# Nanobody swaps against a Tox-PL-2 domain

The target was a Tox-PL-2 domain-containing protein from Cyanophyceae.

Target sequence: MDQIDQQELRQQITSIASRFGDFECEPCADAIEKFLRQQGISGKRIKLYTGSALGLYGNIFHDGLERNISTNGRHQGVIVELDGQEIVFDNIHHEGVERTKWLLNFHCSALDMGGSFHRTEITF

Starting nanobody, numbered sequentially along the chain: EVKLVESGGGLVQPGGSLRLSCAASGSLDSFVAIGWYRQTPGKQRDLVADINDGGLKAYGDSVKGRFTISRDNTKNTVYLQMNSLKPEDTAVYYCYGIGRELEDYWGQGTQVTVSS

Backbone model:
Amino acid sequence: MDQIDQQELRQQITSIASRFGDFECEPCADAIEKFLRQQGISGKRIKLYTGSALGLYGNIFHDGLERNISTNGRHQGVIVELDGQEIVFDNIHHEGVERTKWLLNFHCSALDMGGSFHRTEITF
Amino acid sequence: EVKLVESGGGLVQPGGSLRLSCAASGSLDSFVAIGWYRQTPGKQRDLVADINDGGLKAYGDSVKGRFTISRDNTKNTVYLQMNSLKPEDTAVYYCYGIGRELEDYWGQGTQVTVSS
């Protein structure tokens, strides 16, 4: 895709993601993946899990927004390659965030105990 | 491919005990976490307890101190030991798993009834 097509693609994904708010990560990711599949564009579903959905482990805190964006220990988004960079779109980051910085926005109780998020990526 | 099958439900008097089993058709290593939900008619499923692949156990407030979750990797089974049962514990209990791609697995459910 040339640069104009990639700018338009990013705007289209942003428009889709903007329909979703807090606690709507799965329907947001579903809508973006559906759009990309209809366009013949490959991407990846990226998923996070804190290790338990109970108690404090169920919270995923967004450092920049200073609020919980999940209370069931789960979060997800869609990775798309744009202009040679992997950009993650989710119900929080409608305009996308560079993949290497996306996870740095989030905090959970497992990190305080020396653990990490469970993370997986599934190509579509 | 991997399935979760519950057993051990039944009728018990208040104050009694039951042990639920959740057997995986493959290895428990296929899961990052396995837990138990329960559901009463007309209500949403409530997470009762879970255990993850690092050994972390967590419990809902209404069952802390009465229920114990454990896993036996040689039998590919997760157990829920339920002690000091109350009528409020009456529900269908579902085994629930989270796979390595963070996909959901549900058992078929087993009825637990606590009644005199």

All structures and effects here came from a prediction model, and real binding may differ.

## A33V

A33V scored far below the parent. Alanine in CDR1 had rested against target Y49, whereas the valine mutant had no reliably modelled binding mode. Branching so near the backbone may have crowded the ring.

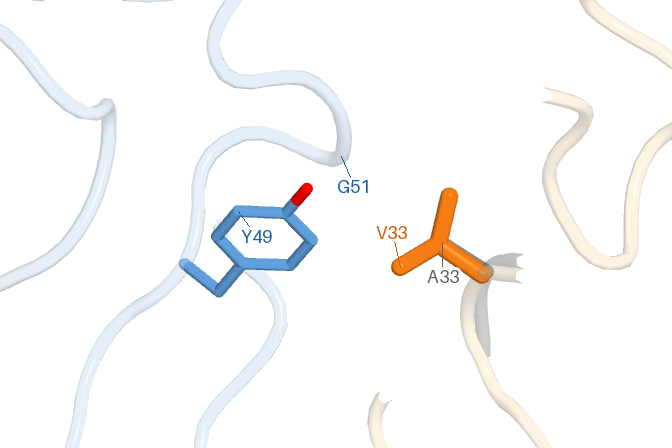
A33V beside target Y49 and G51, with the old side chain gray, the new one orange and target residues blue. In every panel, a dashed line is a polar contact in that particular model; the text goes by what most predictions agree on, which may be fewer bonds.

## E101R

Predicted affinity fell with E101R. This CDR3 position still touched target I122, but its backbone hydrogen bond to target K47 passed to binder L102. Binder V32 also left target H118, and binder D104 came near the similarly charged target E26. The charge reversal apparently shifted the loop unfavorably.

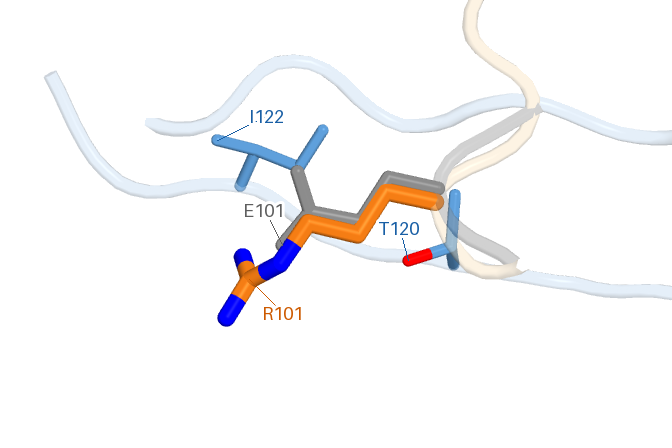
E101R with target T120 and I122.

## L102D

With L102D, the modelled interface deteriorated sharply. The CDR3 leucine had nestled among target K47, L48, Y49 and T120, its backbone hydrogen-bonded to target R74. No dependable complex emerged with aspartate, probably because a short, charged side chain cannot replace that nonpolar packing and is costly to bury.

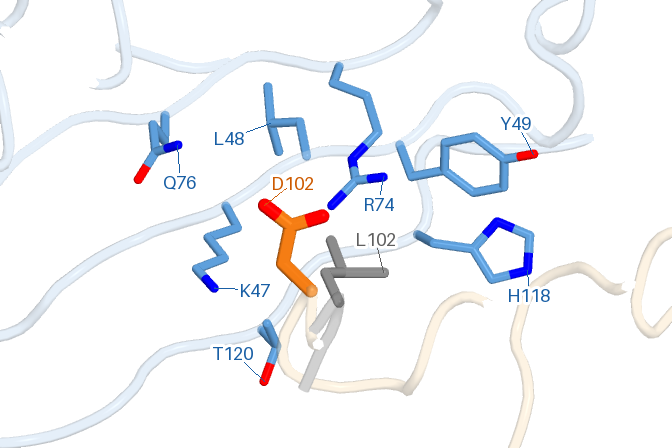
L102D overlaid on the parent's pose, among target K47, L48, Y49, R74 and T120.

## D50F/L102H

D50F/L102H was expected to be a much weaker binder, and its placement was uncertain. D50 in CDR2 had hydrogen-bonded to target S52 and the backbone of target A53, which phenylalanine's side chain cannot do. Histidine meanwhile put a polar ring in the leucine's site. Either swap could have been responsible.

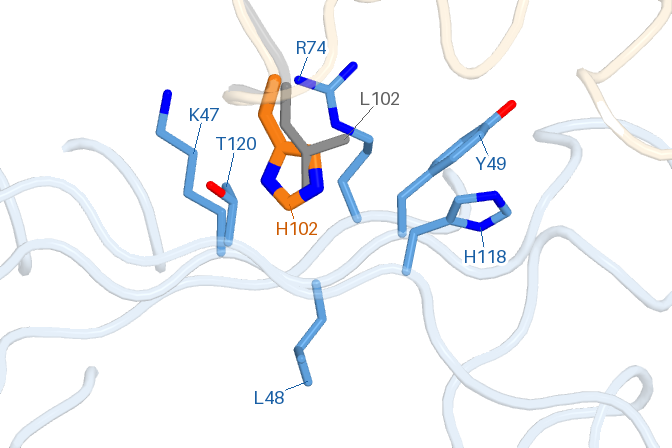
L102H overlaid on the parent's pose, near target K47, L48, Y49 and T120.

## A58I/Y96K

Predicted affinity dropped steeply for A58I/Y96K, which the model could not dock convincingly. A58 in CDR2 had touched target L54, and Y96 in CDR3 had hydrogen-bonded to target R74. Isoleucine may have been too bulky, or lysine may have been repelled by the arginine.

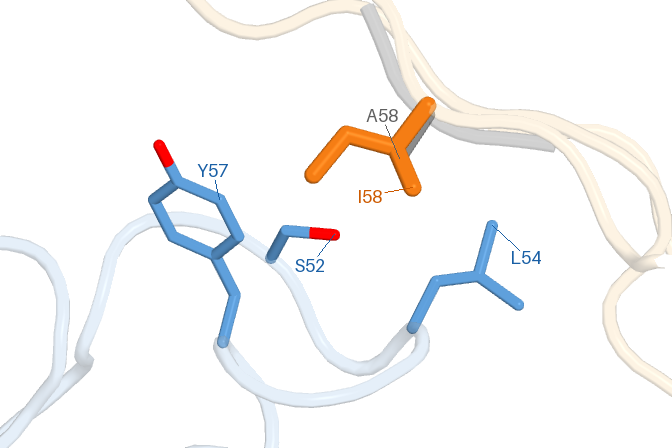
A58I near target S52, L54 and Y57.

## R100E

R100E scored about level with the parent and was not kept. Both side chains only grazed target T120, which probably explains why a charge reversal mattered so little at this CDR3 position.

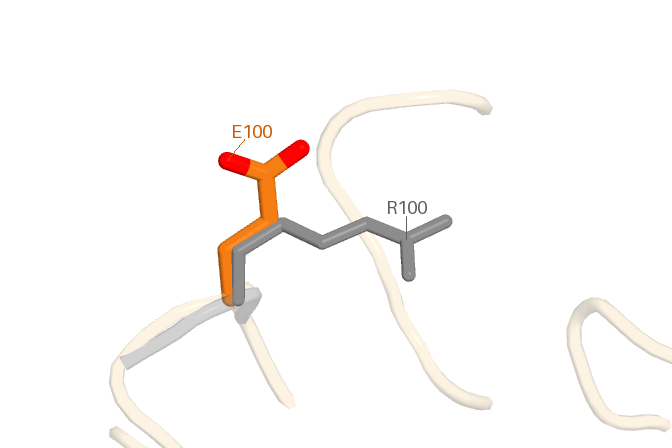
R100E, with no target residue close enough to draw.

## K57R/E103D

The modelled interface improved with K57R/E103D, and this mutant became the parent. Binder position 57 in CDR2 made no lasting target contact as either residue, while position 103 in CDR3 only brushed target K47 before and after. Both swaps preserved charge, and the contacts did not explain the gain.

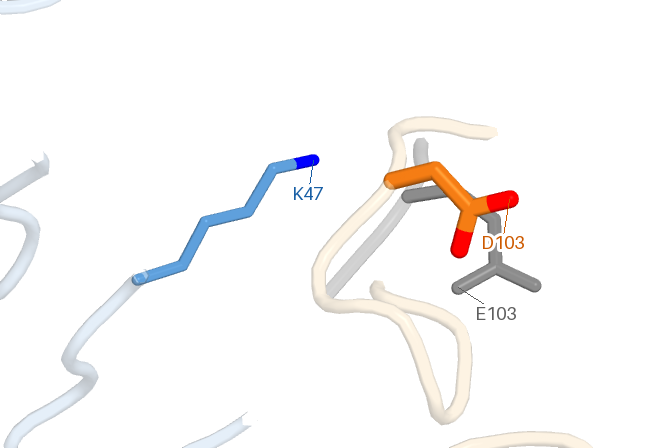
E103D near target K47.

## D50T/L102Y

D50T/L102Y scored far below the new parent, with no trustworthy binding mode. Threonine can hydrogen-bond, but may not have reached target S52 and A53 as aspartate had. Tyrosine may have overfilled the leucine's space beside target Y49. The two effects could not be separated.

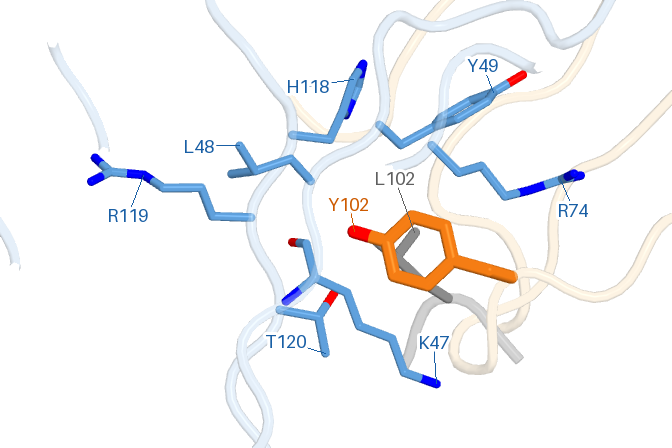
L102Y among target K47, L48, Y49, H118 and T120.

## D53S/L56D

A much weaker binder was predicted for D53S/L56D, and its position on the target was unresolved. In CDR2, D53 had hydrogen-bonded to target H118 and L56 had leaned on target Y57. Serine shortened the polar partner and aspartate put charge against an aromatic ring, both plausible liabilities.

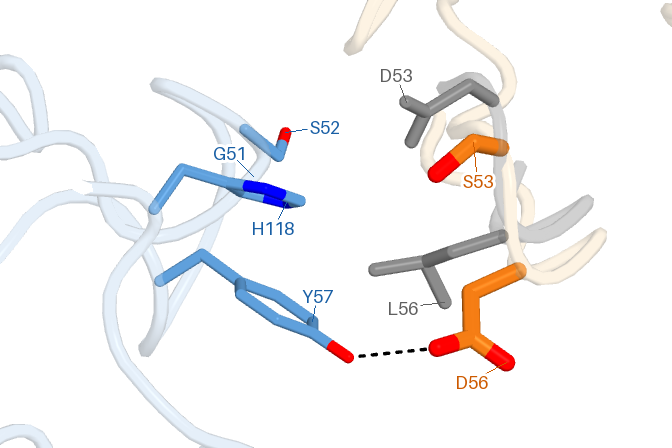
D53S/L56D with target G51, S52, Y57 and H118.

## I98V

I98V left predicted affinity essentially unchanged, so the parent stayed. Valine in CDR3 kept isoleucine's packing against target Y49 and R74, although binder A33 lost touch with target Y49. A slightly smaller branched hydrophobe seemed sufficient here.

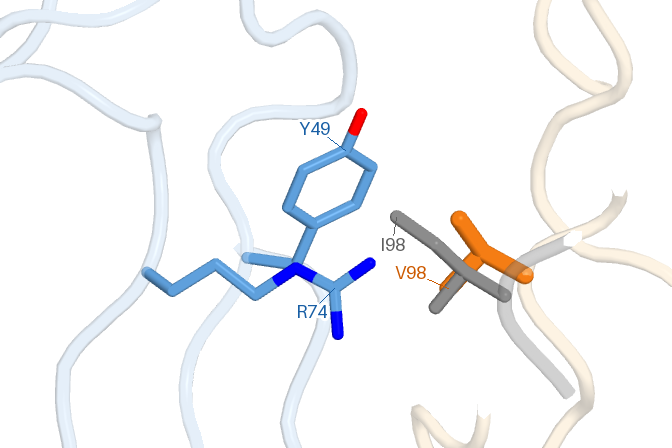
I98V against target Y49 and R74.

## E101W/L102E

The modelled interface deteriorated badly with E101W/L102E, leaving no credible complex. Tryptophan added bulk where glutamate had lain against target I122, and the leucine beside target L48 and Y49 again became an acid. That echoed L102D, though tryptophan may have contributed.

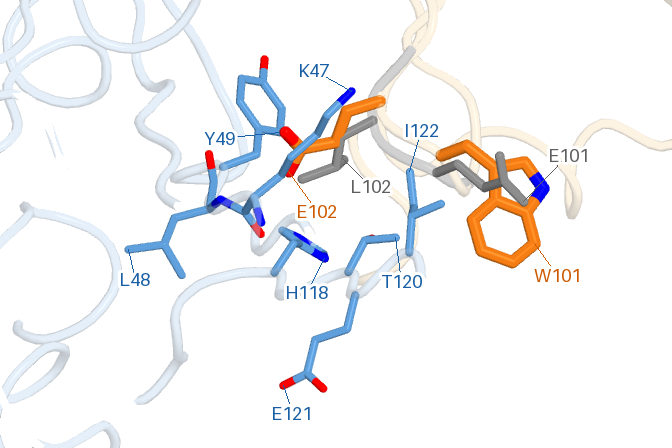
E101W/L102E near target K47, L48, Y49, T120 and I122.

## V32L/I98E

V32L/I98E ranked far beneath the parent and could not be placed reliably. V32 in CDR1 had been part of the packing around target Y49 and H118, and I98 had covered target Y49 and R74. Glutamate might in principle pair with that arginine, but lost hydrophobic contact, crowding by leucine, or both may have outweighed any attraction.

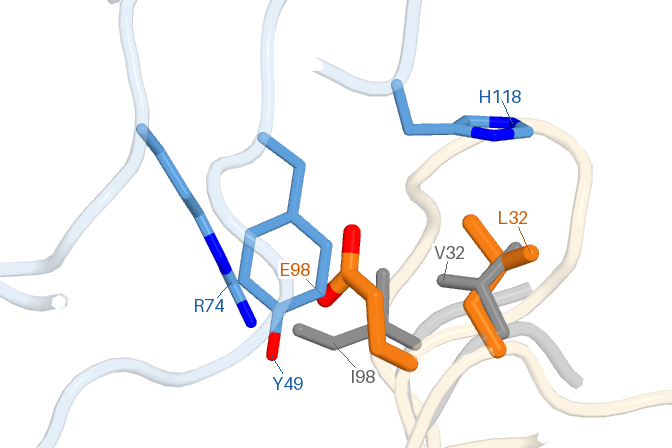
V32L/I98E with target Y49, R74 and H118.

## D50H/R100T

D50H/R100T was expected to be a weaker binder. Histidine kept the packing and hydrogen bond with target S52 but lost the bond to the target A53 backbone. Binder E101 also lost its backbone bond to target K47. Threonine, like arginine, hardly reached target T120, so histidine was the likelier cause, though it was not tested alone.

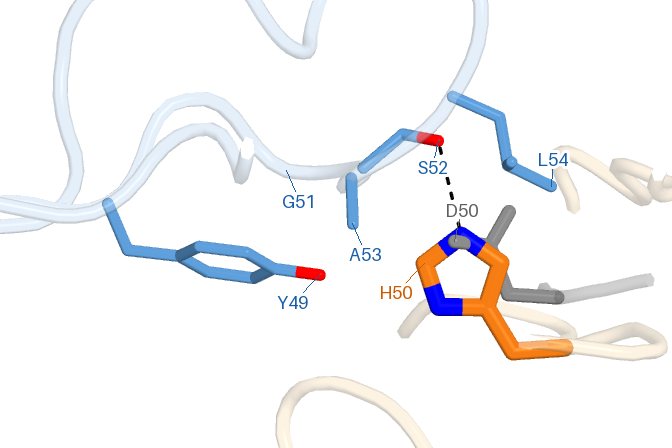
D50H near target G51, S52, A53 and L54.

## D104N

Removing a CDR3 charge with D104N lowered predicted affinity. Aspartate's salt bridge with target R74 became a hydrogen bond from asparagine. Since the two side chains are nearly the same shape, the charge itself probably mattered.

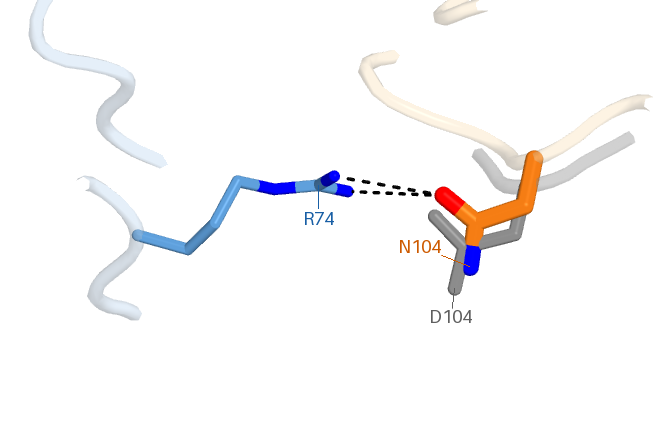
D104N facing target R74.

## A58G/D104E

For A58G/D104E, predicted affinity fell a long way. Glutamate retained the salt bridge and also packed against target R74. Glycine gave up most of the contact with target L54, although binder D50 now touched that leucine. A looser CDR2 or an overlong acid could have been the cause, and keeping the salt bridge was evidently not enough.

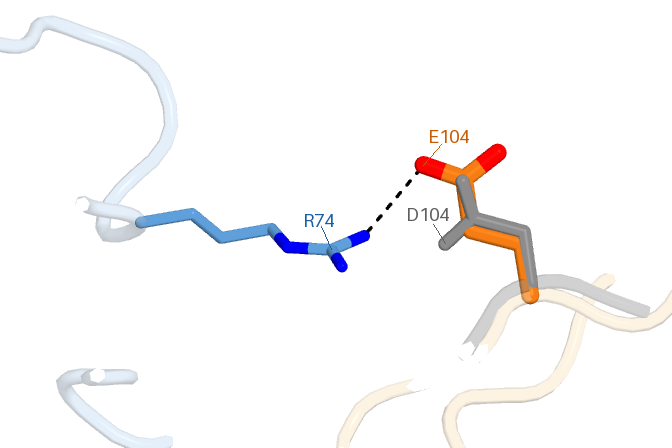
D104E facing target R74.

## A33D/Y59I

A33D/Y59I scored above the parent and replaced it. Aspartate packed on target Y49 and added a hydrogen bond to it, which neither alanine's nor valine's side chain can offer. Position 59 in CDR2 only skimmed target L54 as either residue.

Elsewhere, binder A58 gained contact with target Y57, while binder D50 lost its bond to the target A53 backbone and binder E101 stopped packing on target I122. The new hydrogen bond was a plausible source of the gain, but neither swap was isolated.

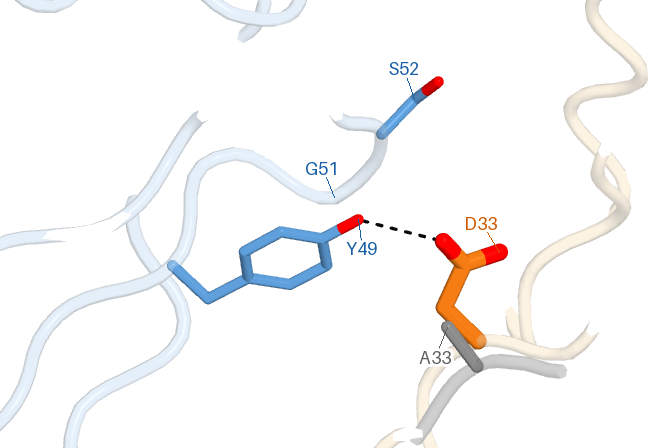
A33D with target Y49, G51 and S52.

## V32Y

V32Y made the modelled interface deteriorate severely. Valine had sat against target H118 in this parent, and tyrosine yielded no convincing arrangement. The ring was probably too large, consistent with the earlier mutant containing V32L.

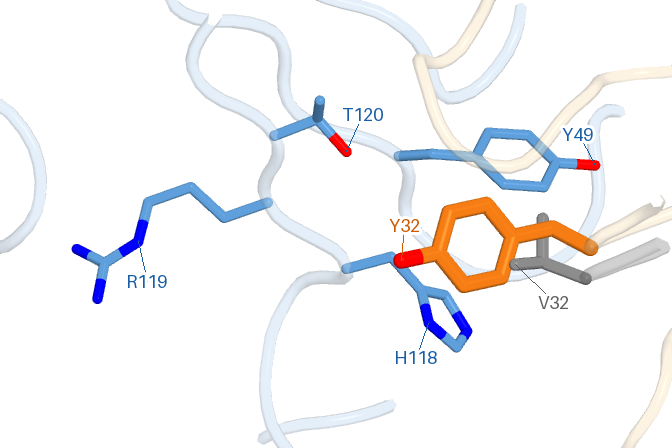
V32Y near target Y49, H118, R119 and T120.

## E101A/D103E

E101A/D103E was predicted to bind far more weakly, with no well-defined complex. By now E101 only grazed target K47, T120 and I122, and D103 only grazed target R74. Such light contacts did not explain the drop, though the swaps flanked binder L102 and may have disturbed its loop.

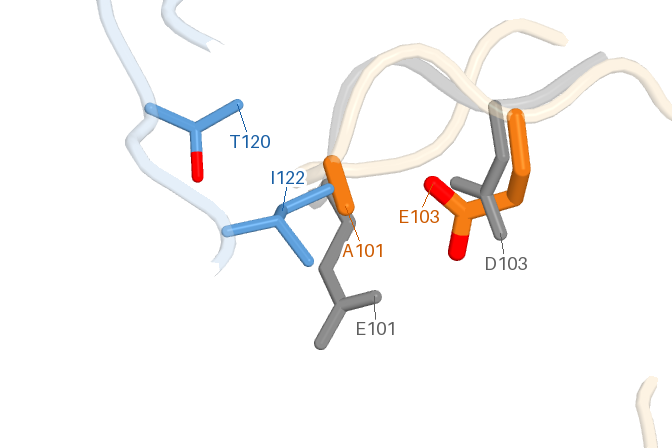
E101A/D103E overlaid on the parent's pose, with target T120 and I122.

## A58P

Predicted affinity rose with A58P, which was carried forward. Proline touched target L54 and Y57 just as alanine had, while binder D50 lost its packing on target S52 but kept the hydrogen bond. With no new contact to credit, proline may have fitted more snugly or stiffened CDR2. A preference for something compact and rigid would also fit the paired mutants containing isoleucine or glycine here.

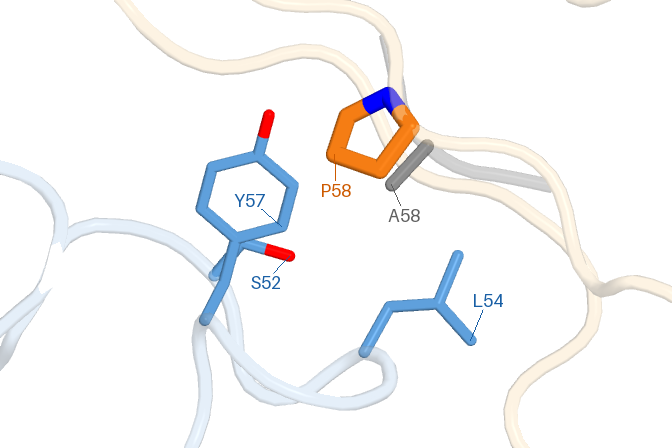
A58P beside target S52, L54 and Y57.

## The resulting nanobody

The best design carried A33D/K57R/A58P/Y59I/E103D. It scored far above the starting nanobody, and its interface was modelled with confidence.

Final sequence: EVKLVESGGGLVQPGGSLRLSCAASGSLDSFVDIGWYRQTPGKQRDLVADINDGGLRPIGDSVKGRFTISRDNTKNTVYLQMNSLKPEDTAVYYCYGIGRELDDYWGQGTQVTVSS

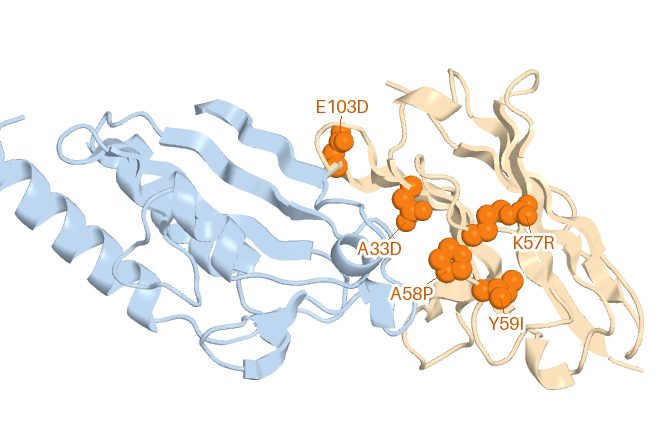
The whole final complex, with the target pale blue, the binder pale orange and side chains that differ from the start as orange spheres.

## What this target wants from a binder

The predictions favor modestly sized hydrophobes around target Y49: valine at binder position 32, isoleucine or valine at 98, and leucine at 102. That leucine also reached target K47, L48, H118 and T120, and every mutant replacing it scored far lower, although only L102D tested the position alone. On the target's L54 and Y57 patch, the favored design used binder L47, L56 and P58, with proline preferred over alanine.

Around this packing, the predictions favor aspartates with specific partners: binder D104 for the salt bridge to target R74, D33 for target Y49, D50 for target S52 and D53 for target H118. Only D104 was probed by a single swap. Binder N52 added a hydrogen bond to the target G51 backbone.

The predictions argue against valine at binder position 33, a large ring at 32, an acid at 102, arginine at 101 and a neutral amide at 104. Position 100 tolerated a charge reversal, but other lightly contacting CDR3 residues should not be assumed free to change.